The target is a DUF982 domain-containing protein from the Rhizobium/Agrobacterium group. Its site combines a helical face with a short strand and neighboring loops, and the binder is a 117-residue nanobody.

Target sequence: MHNVIDVEFKMLWTAPVYLATSSRDGCLIQGPEDAIHFLSRRWPCERSSSYTRATEKCVAAVSHKIPVEASRAAFVIACLDAHLMSGSRSS

Starting nanobody: EVQLVESGGGLVQPGRSLTLSCAASGFKFPIYYMGWYRQAPGKQRELVAAILGSDTYYADSVKGRFTISRDNAKNSIYLQMNSLRPEDTALYYCAAADEYDINHLYWGQGTQVTVSS

Predicted starting complex, target first:
């Protein structure tokens, strides 16, 4: 049985993922819920196998079936594969 | 000093195999992400294979032919490249990143792989 309190709090990764998705400053993805939203509604690329894996892992994390940080790893790979990571902005 | 040192590149005939190695040293943090990228002349650098924790990724163009592996004791990754084709010709780069700052990739110097008959 799911804990209702956990549903009230957004699941967060220890560190967010910062994306360069447009001409703006970029997009900050803070956890698997943000990631699912981005993958489903804002994904600007083809839906490769890395995309599918990321979606599956993020859904599993939200469902408490895998550690939340495992969803971050899959999401990062999908973003790197799609060239969505802002490489040198912070330098 | 952060260093990534690639080795194992060379000139090979189509259908042959090569193993690339990348040794990481000088990192202040546990290396979470390590990956192989490649860049052919006139093309963008592309992700070929990666390891994040226990998760692995392969680009569609290399699935079934390339295998990435990691030796945590040596902070090293390897890319076993089988059934090489002329289109695999590229400068292969090793990259690494911290779990919490994956936007900052550290790069090696690259090792050239040339596949020609």
């Amino acid at each position: 049985m799911h804990n209702v309190i956990d549903v009230e709090f957004k699941m967060l990764w220890t560190a967010p993922v910062y994306l360069a998705t447009s001409s703006r400053d970029g997009c900050l993805i803070q956890g698997p819920e943000d990631a699912i939203h981005f993958l489903s509604r804002r994904w600007p690329c083809e839906r490769s196998s890395s995309y599918t894996r990321a979606t599956e892992k993020c859904v599993a994390a939200v469902s408490h079936k895998i550690p939340v940080e495992a969803s971050r790893a899959a999401f990062v790979i999908a973003c790197l594969d799609a060239h969505l990571m802002s490489g040198s902005r912070s330098s | 000093e952060v260093q990534l040192v690639e080795s194992g590149g060379g000139l090979v005939q189509p259908g042959r195999s090569l193993t690339l190695s990348c040794a990481a040293s000088g990192f202040k943090f546990p290396i979470y992400y390590m990956g192989w990228y490649r860049q052919a002349p006139g093309k963008q650098r592309e992700l070929v294979a990666a390891i994040l924790g226990s998760d692995t990724y392969y680009a569609d163009s290399v699935k079934g032919r390339f295998t990435i592996s990691r030796d945590n004791a040596k902070n090293s990754i390897y890319l076993q490249m089988n059934s090489l084709r002329p289109e695999d010709t590229a400068l292969y780069y090793c990259a690494a990143a911290d779990e919490y700052d994956i936007n900052h990739l550290y790069w090696g110097q690259g090792t050239q792989v040339t596949v020609s008959s």

The target's helices offer nonpolar A73, V76, I77 and L80 among charged R53, K57, E69, R72 and D81. Its strand contributes V17 and Y18, and its loops include T14, A15 and M85.

Numbering runs sequentially along each chain, with no antibody scheme, and every swap is in the binder. All structures and outcomes here are computed rather than measured.

We begin with Y to R at position 33 in CDR1 and Y to F at position 57 in CDR2. The first tyrosine rests on target L80, the second on S50 and I77. Do these swaps hurt binding? Yes, predicted binding suffers, and the variant has no reliable pose. Putting a charge beside leucine may be costly, though either swap could be responsible.

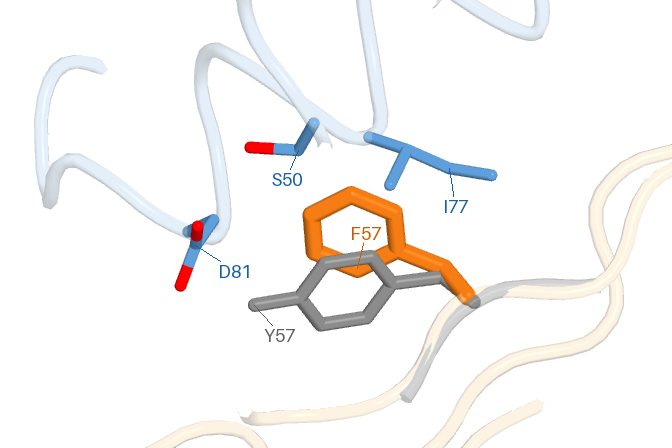
Y to F at position 57, overlaid on the earlier pose near target S50, I77 and D81, with the old side chain gray, the new orange and target residues blue. The close-ups each come from a single predicted structure, whose polar contacts are dashed; a bond that most other predictions lack is treated as absent in the text.

Take Y to A at position 33, Y to I at 57 and, in CDR3, Y to N at 100 and N to P at 103. The CDR3 originals touch target A15 and Y18, respectively. Does this variant bind more tightly than the start? No, modelled binding is weaker and its placement uncertain. Removing three aromatic rings plausibly strips away useful packing.

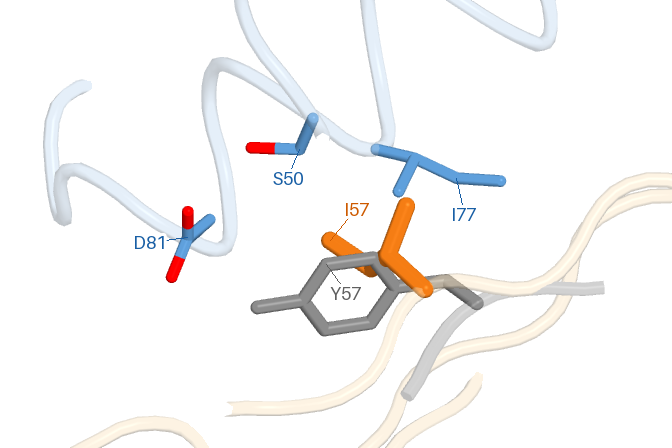
Y to I at position 57, with target S50, I77 and D81.

Next come T to Q at position 56, which grazes target R53, and N to Y at 103, which lies against target Y18. Does the binder become less sticky? Yes, it is predicted to be less sticky. No dependable pose emerges, so contacts cannot tell us why.

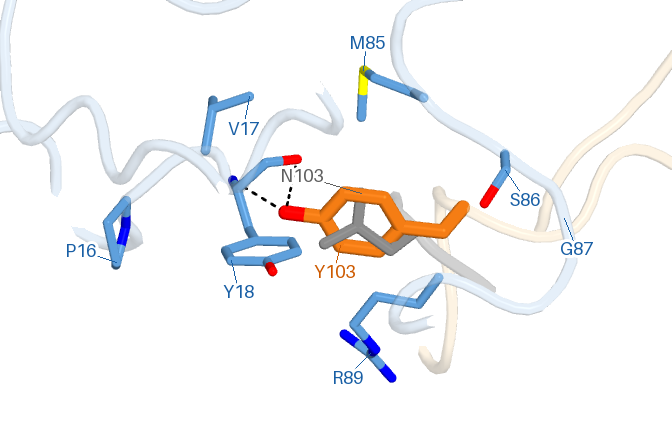
N to Y at position 103, with target Y18, M85 and S86.

Now combine T to Y at position 56, Y to H at 57, Y to M at 100 and N to Y at 103. The originals face target R53, S50, I77, A15 and Y18. Does this make the binder stick better? No, computed binding worsens, with no settled pose. Changing two loops together may disturb too much of the fit.

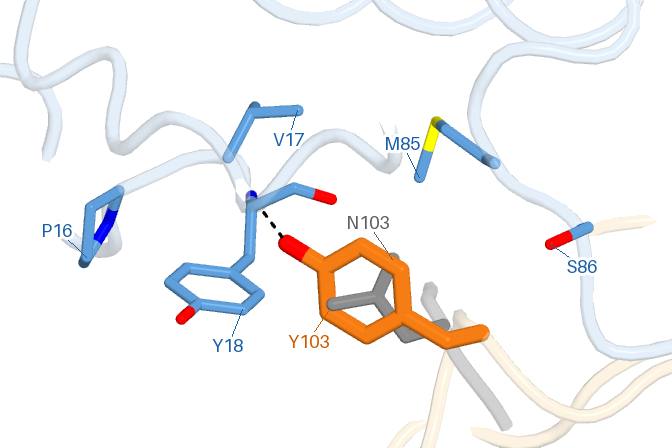
N to Y at position 103, with target P16, V17 and Y18.

Consider I to L at position 102 and N to L at 103. The isoleucine nestles against target V76 and M85, the asparagine against Y18. Do two leucines hurt binding? Yes, the prediction is worse, and the pose is unclear. Both swaps supply nonpolar surface, so greasiness alone seems insufficient here.

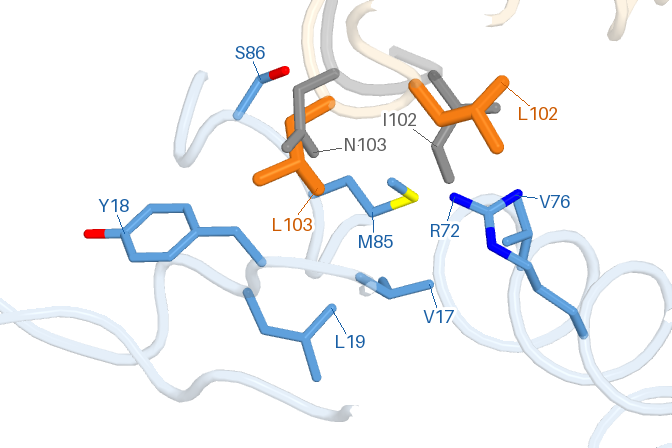
I to L at position 102 and N to L at 103, with target Y18, V76 and M85.

Try T to D at position 56, beside target R53, with Y to W at 100, on target A15. Is binding tighter? No, it is expected to be weaker, and the binder cannot be placed with confidence. Aspartate might pair with arginine in principle, but nothing establishes that here.

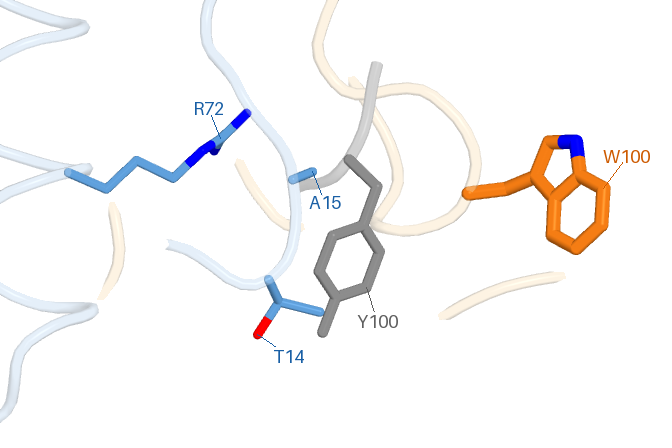
Y to W at position 100, overlaid on the earlier pose near target T14, A15 and R72.

Suppose we swap D to Q at position 55, which has no lasting contact, and Y to R at 100, which covers target A15. Is the binder less sticky? Yes, in the prediction, which finds no convincing pose. A charged side chain may cover alanine less well than a flat ring.

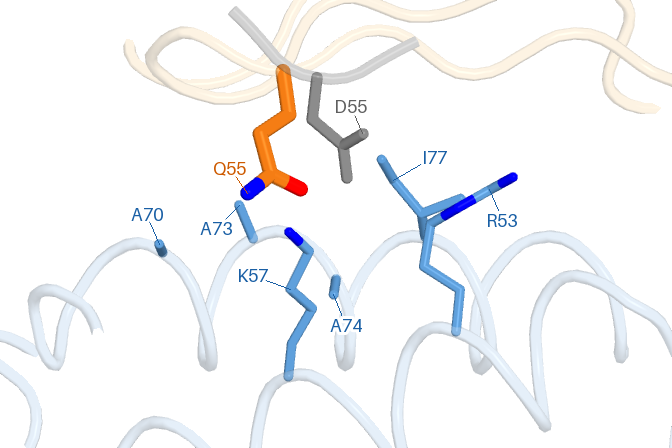
D to Q at position 55, with target R53, K57 and A73.

Another variant carries D to M at position 55, Y to N at 57, Y to Q at 100 and I to M at 102. The last three originals meet target S50, I77, A15, V76 and M85. Does it stick better? No, predicted binding is worse and the pose unresolved. Trading two rings for smaller polar amides may sacrifice packing.

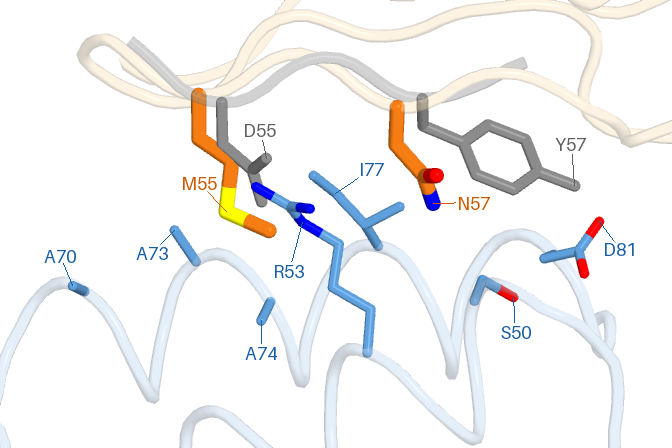
Y to N at position 57 and D to M at 55, with target S50, R53 and I77.

Pair Y to L at position 32, which only brushes target A73, with I to M at 102, against target V76 and M85. Does this hurt? Yes, modelled binding declines. Without a trustworthy pose, the cause stays open.

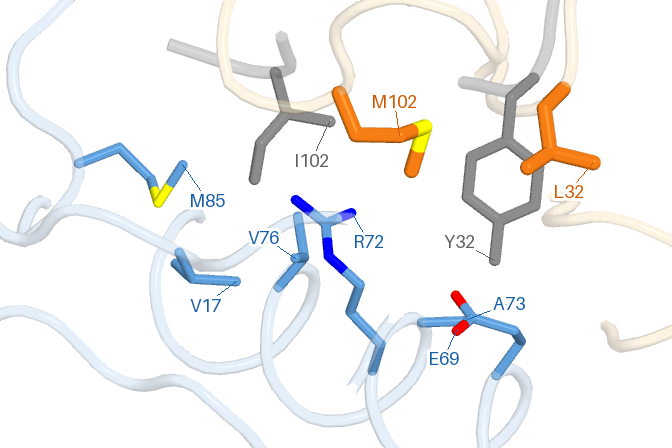
I to M at position 102 and Y to L at 32, with target A73, V76 and M85.

Here D to S at position 55, which lacks a steady partner, accompanies Y to R at 100, over target A15. Does this variant hold more tightly? No, computed binding is weaker, with no clear placement. Arginine at 100 has now lost with two different companions, casting suspicion on it, although both variants also remove binder D55.

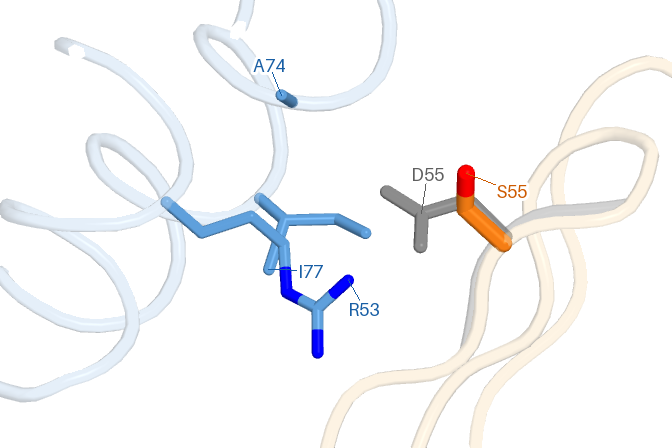
D to S at position 55, overlaid on the earlier pose near target R53, A74 and I77.

Take Y to M at position 32, T to E at 56, Y to D at 57 and N to L at 103. The first two originals skim target A73 and R53, while the others lean on S50, I77 and Y18. Does stickiness drop? Yes, it is predicted to, and the pose is doubtful. Aspartate at 57 could be unwelcome near target D81, among other possible causes.

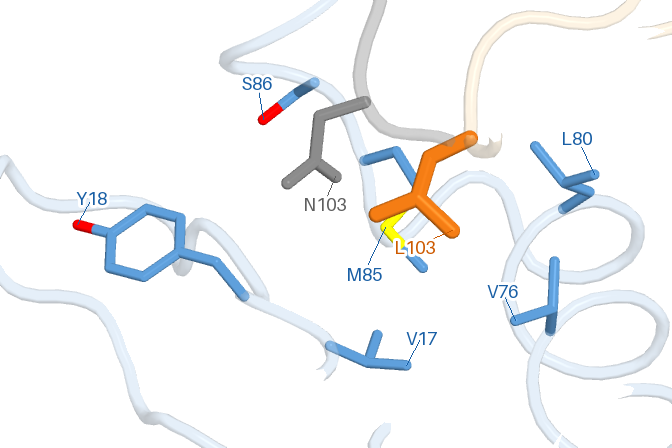
N to L at position 103, with target V17, Y18 and M85.

Within CDR2, swap T to D at position 56, at the edge of target R53, and Y to N at 57, on target S50 and I77. Does the binder stick better? No, modelled binding worsens and no firm pose appears. Every variant replacing binder Y57 has lost, suggesting that this tyrosine is useful.

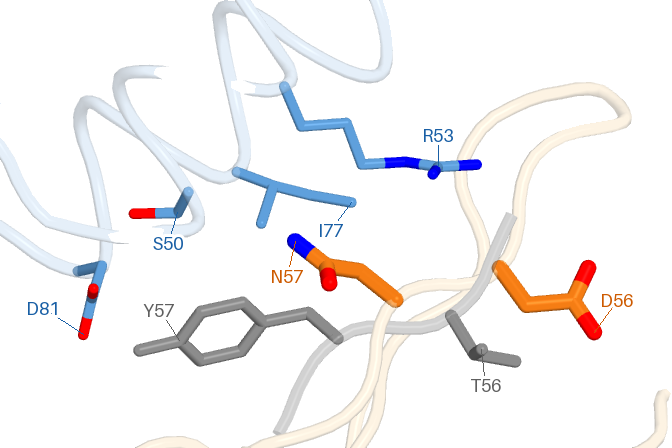
Y to N at position 57 and T to D at 56, with target S50, R53, I77 and D81.

Within CDR3, swap E to Y at position 99 and I to T at 102. The glutamate sits near target E69 and hydrogen-bonds through its backbone to R72, while the isoleucine touches V76 and M85. Does this hurt binding? No, it helps greatly in the prediction, and this becomes the best design so far.

Binder Y99 keeps the backbone bond, hydrogen-bonds to target E69 and lies against T14, A15, E69 and R72. Binder T102 still touches target V76 and M85. Elsewhere, binder Q44 gains packing and a hydrogen bond with target H83, and binder N103 bonds to the backbone of target S86. Replacing repulsion between two acids with a hydrogen-bonding ring is a likely benefit, though the swaps are not tested separately.

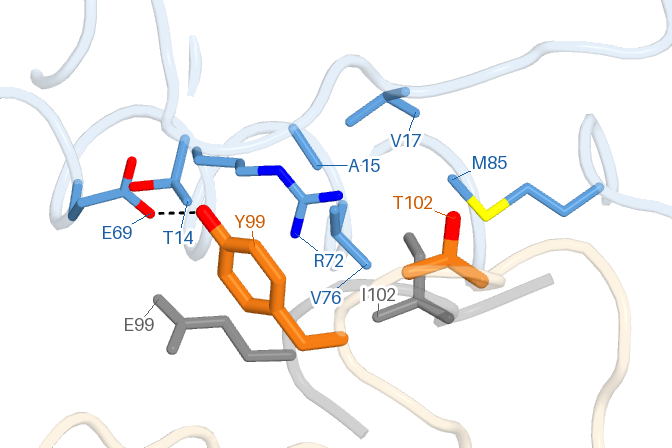
E to Y at position 99 and I to T at 102, with target A15, E69, R72 and M85.

On that background, try D to E at position 55 and N to G at 103. The aspartate now forms a salt bridge with target R53. The asparagine touches target Y18 and bonds to the backbones of Y18, S86 and G87. Does this variant bind more tightly? Yes, it is predicted to, and both swaps carry forward.

Binder E55 bridges to both target R53 and K57 and contacts A70 and A73, probably thanks to its longer reach. Binder G103 retains only the backbone bond to target G87. Binder Y32 gains a bond to target R72 and binder Y99 one to the backbone of target A15, while binder Q44 lets go of target H83. The added charge pairing may outweigh the losses, or glycine may relax the loop.

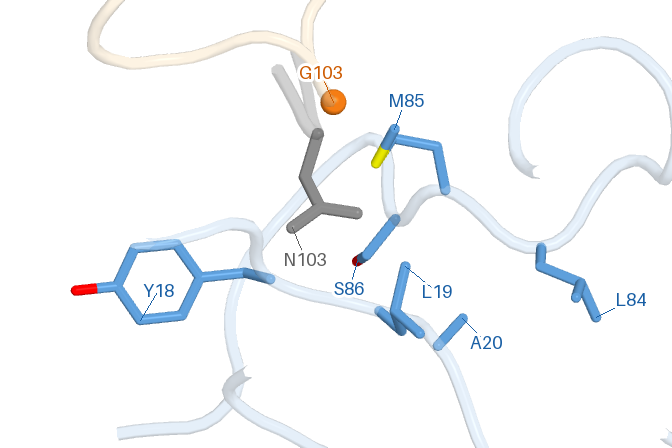
N to G at position 103, with target Y18, M85 and S86.

Next are Y to H at position 99 and G to E at 103. The tyrosine engages target T14, A15, E69 and R72, and the glycine bonds to G87. Does the binder become less sticky? Yes, far less by computation, with no credible pose. Histidine may fall short of tyrosine's partners, and glutamate may crowd the loop.

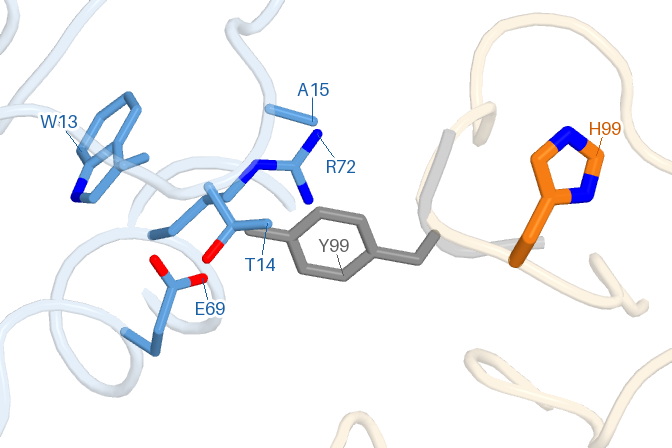
Y to H at position 99, with target T14, A15, E69 and R72.

Consider E to D at position 55, which bridges target R53 and K57, with Y to P at 100, on target A15. Does this improve sticking? No, predicted binding is far worse and the placement unreliable. Since an earlier best design accommodates D55, proline is the stronger suspect: it removes an aromatic ring and constrains the backbone.

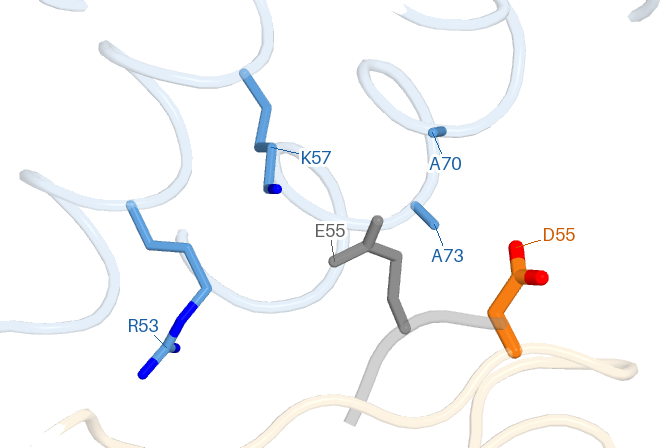
E to D at position 55, with target R53, K57, A70 and A73.

Now combine Y to V at position 99, Y to R at 100, G to E at 103 and L to I at 105. The tyrosines cover the patch around target A15, the glycine bonds to G87 and the leucine meets L80. Is binding hurt? Yes, severely in the prediction, and no pose is secure. Valine cannot reproduce tyrosine's side-chain hydrogen bonds, which may be part of the cost.

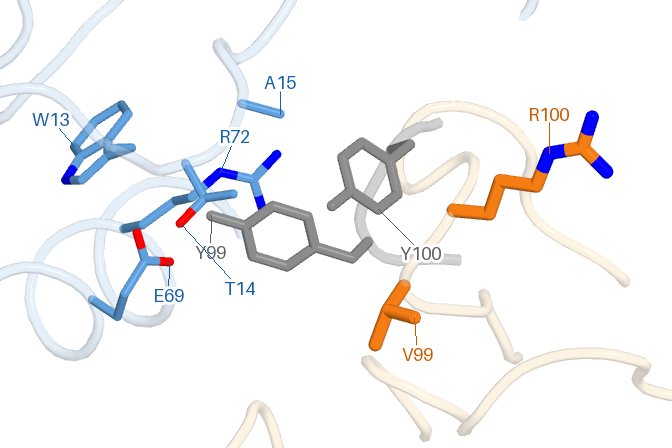
Y to V at position 99 and Y to R at 100, overlaid on the earlier pose near target A15, E69 and R72.

Try I to D at position 31, L to Y at 52, T to I at 56 and A to L at 97. The old leucine sits on target A73, V76 and I77, the threonine grazes R53, and the other two have no regular partner. Is this tighter than the best design so far? Yes, modelled binding is tighter, and all four swaps are kept.

Binder L97 reaches target L80 and M85, plausibly filling space that alanine leaves empty. Binder Y52 touches only target A73, while positions 31 and 56 remain peripheral. The pose shifts, with binder Y33 leaving target L80 for A73, V76 and a hydrogen bond to R72. The bonds from binder Y32 to target R72 and from binder Y99 to target A15 disappear. No single swap can claim the gain.

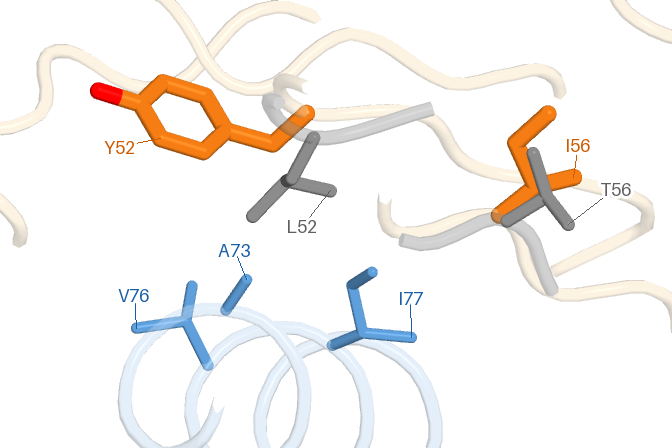
L to Y at position 52 and T to I at 56, with target A73, V76 and I77.

Take T to I at position 102 and Y to E at 106. The threonine now touches target V17 and M85 and bonds to the backbone of Y18, whereas the tyrosine has no consistent contact. Is the binder less sticky? Yes, predicted binding weakens.

Binder I102 contacts target V76 and M85 but lacks the hydrogen bond, suggesting that threonine's hydroxyl matters, although the new charge at 106 could contribute. Binder Y37 and Y57 also lose their bonds to target L80 and D81, respectively. Binder E55 trades target A74 for A70, and the backbone of binder I56 gains a bond to target R53.

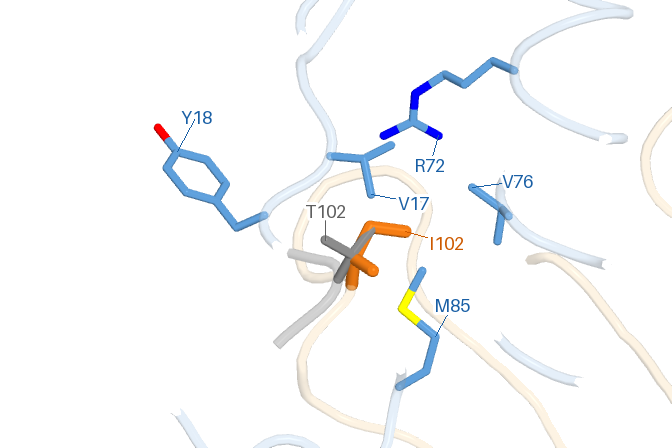
T to I at position 102, with target V17, Y18, V76 and M85.

The best design overall therefore carries D31, Y52, E55, I56, L97, Y99, T102 and G103. It is predicted to bind far better than the start, with a confidently modelled interface.

Final nanobody: EVQLVESGGGLVQPGRSLTLSCAASGFKFPDYYMGWYRQAPGKQRELVAAIYGSEIYYADSVKGRFTISRDNAKNSIYLQMNSLRPEDTALYYCAALDYYDTGHLYWGQGTQVTVSS

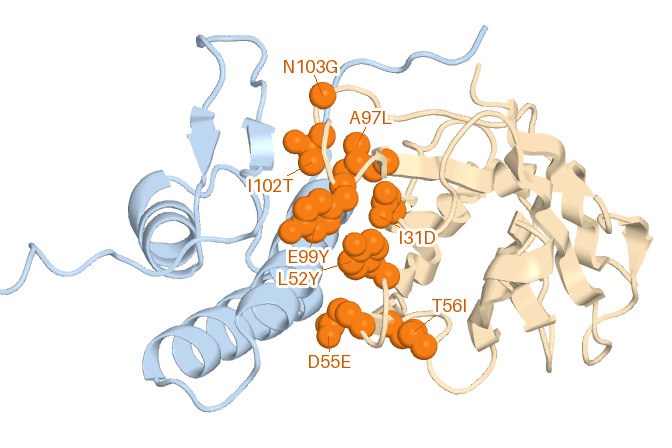
The final complex, with the target pale blue, the binder pale orange and side chains that differ from the start as orange spheres.

So what does this target want? In CDR3, the predictions favor tyrosine at 99 to cover target T14, A15 and R72 and bond to E69, alongside tyrosine at 100 on A15. They favor a small hydroxyl-bearing residue at 102 for the backbone of target Y18, accept glycine at 103, and place leucines at 97 and 105 against target L80.

Along the helices, they favor glutamate at 55 for target R53 and K57, tyrosine at 57 for S50, I77 and D81, and tyrosines at 33 and 52 around A73. The binder's framework adds packing through L47 and hydrogen bonds through Y37, R45 and D60.

Because the swaps come in groups, each preference is an inference. With that caution, the predictions argue against an acid beside target E69, against replacing the binder's tyrosines at 33, 57, 99 or 100, and against a purely nonpolar side chain at 102, where threonine can both pack and hydrogen-bond.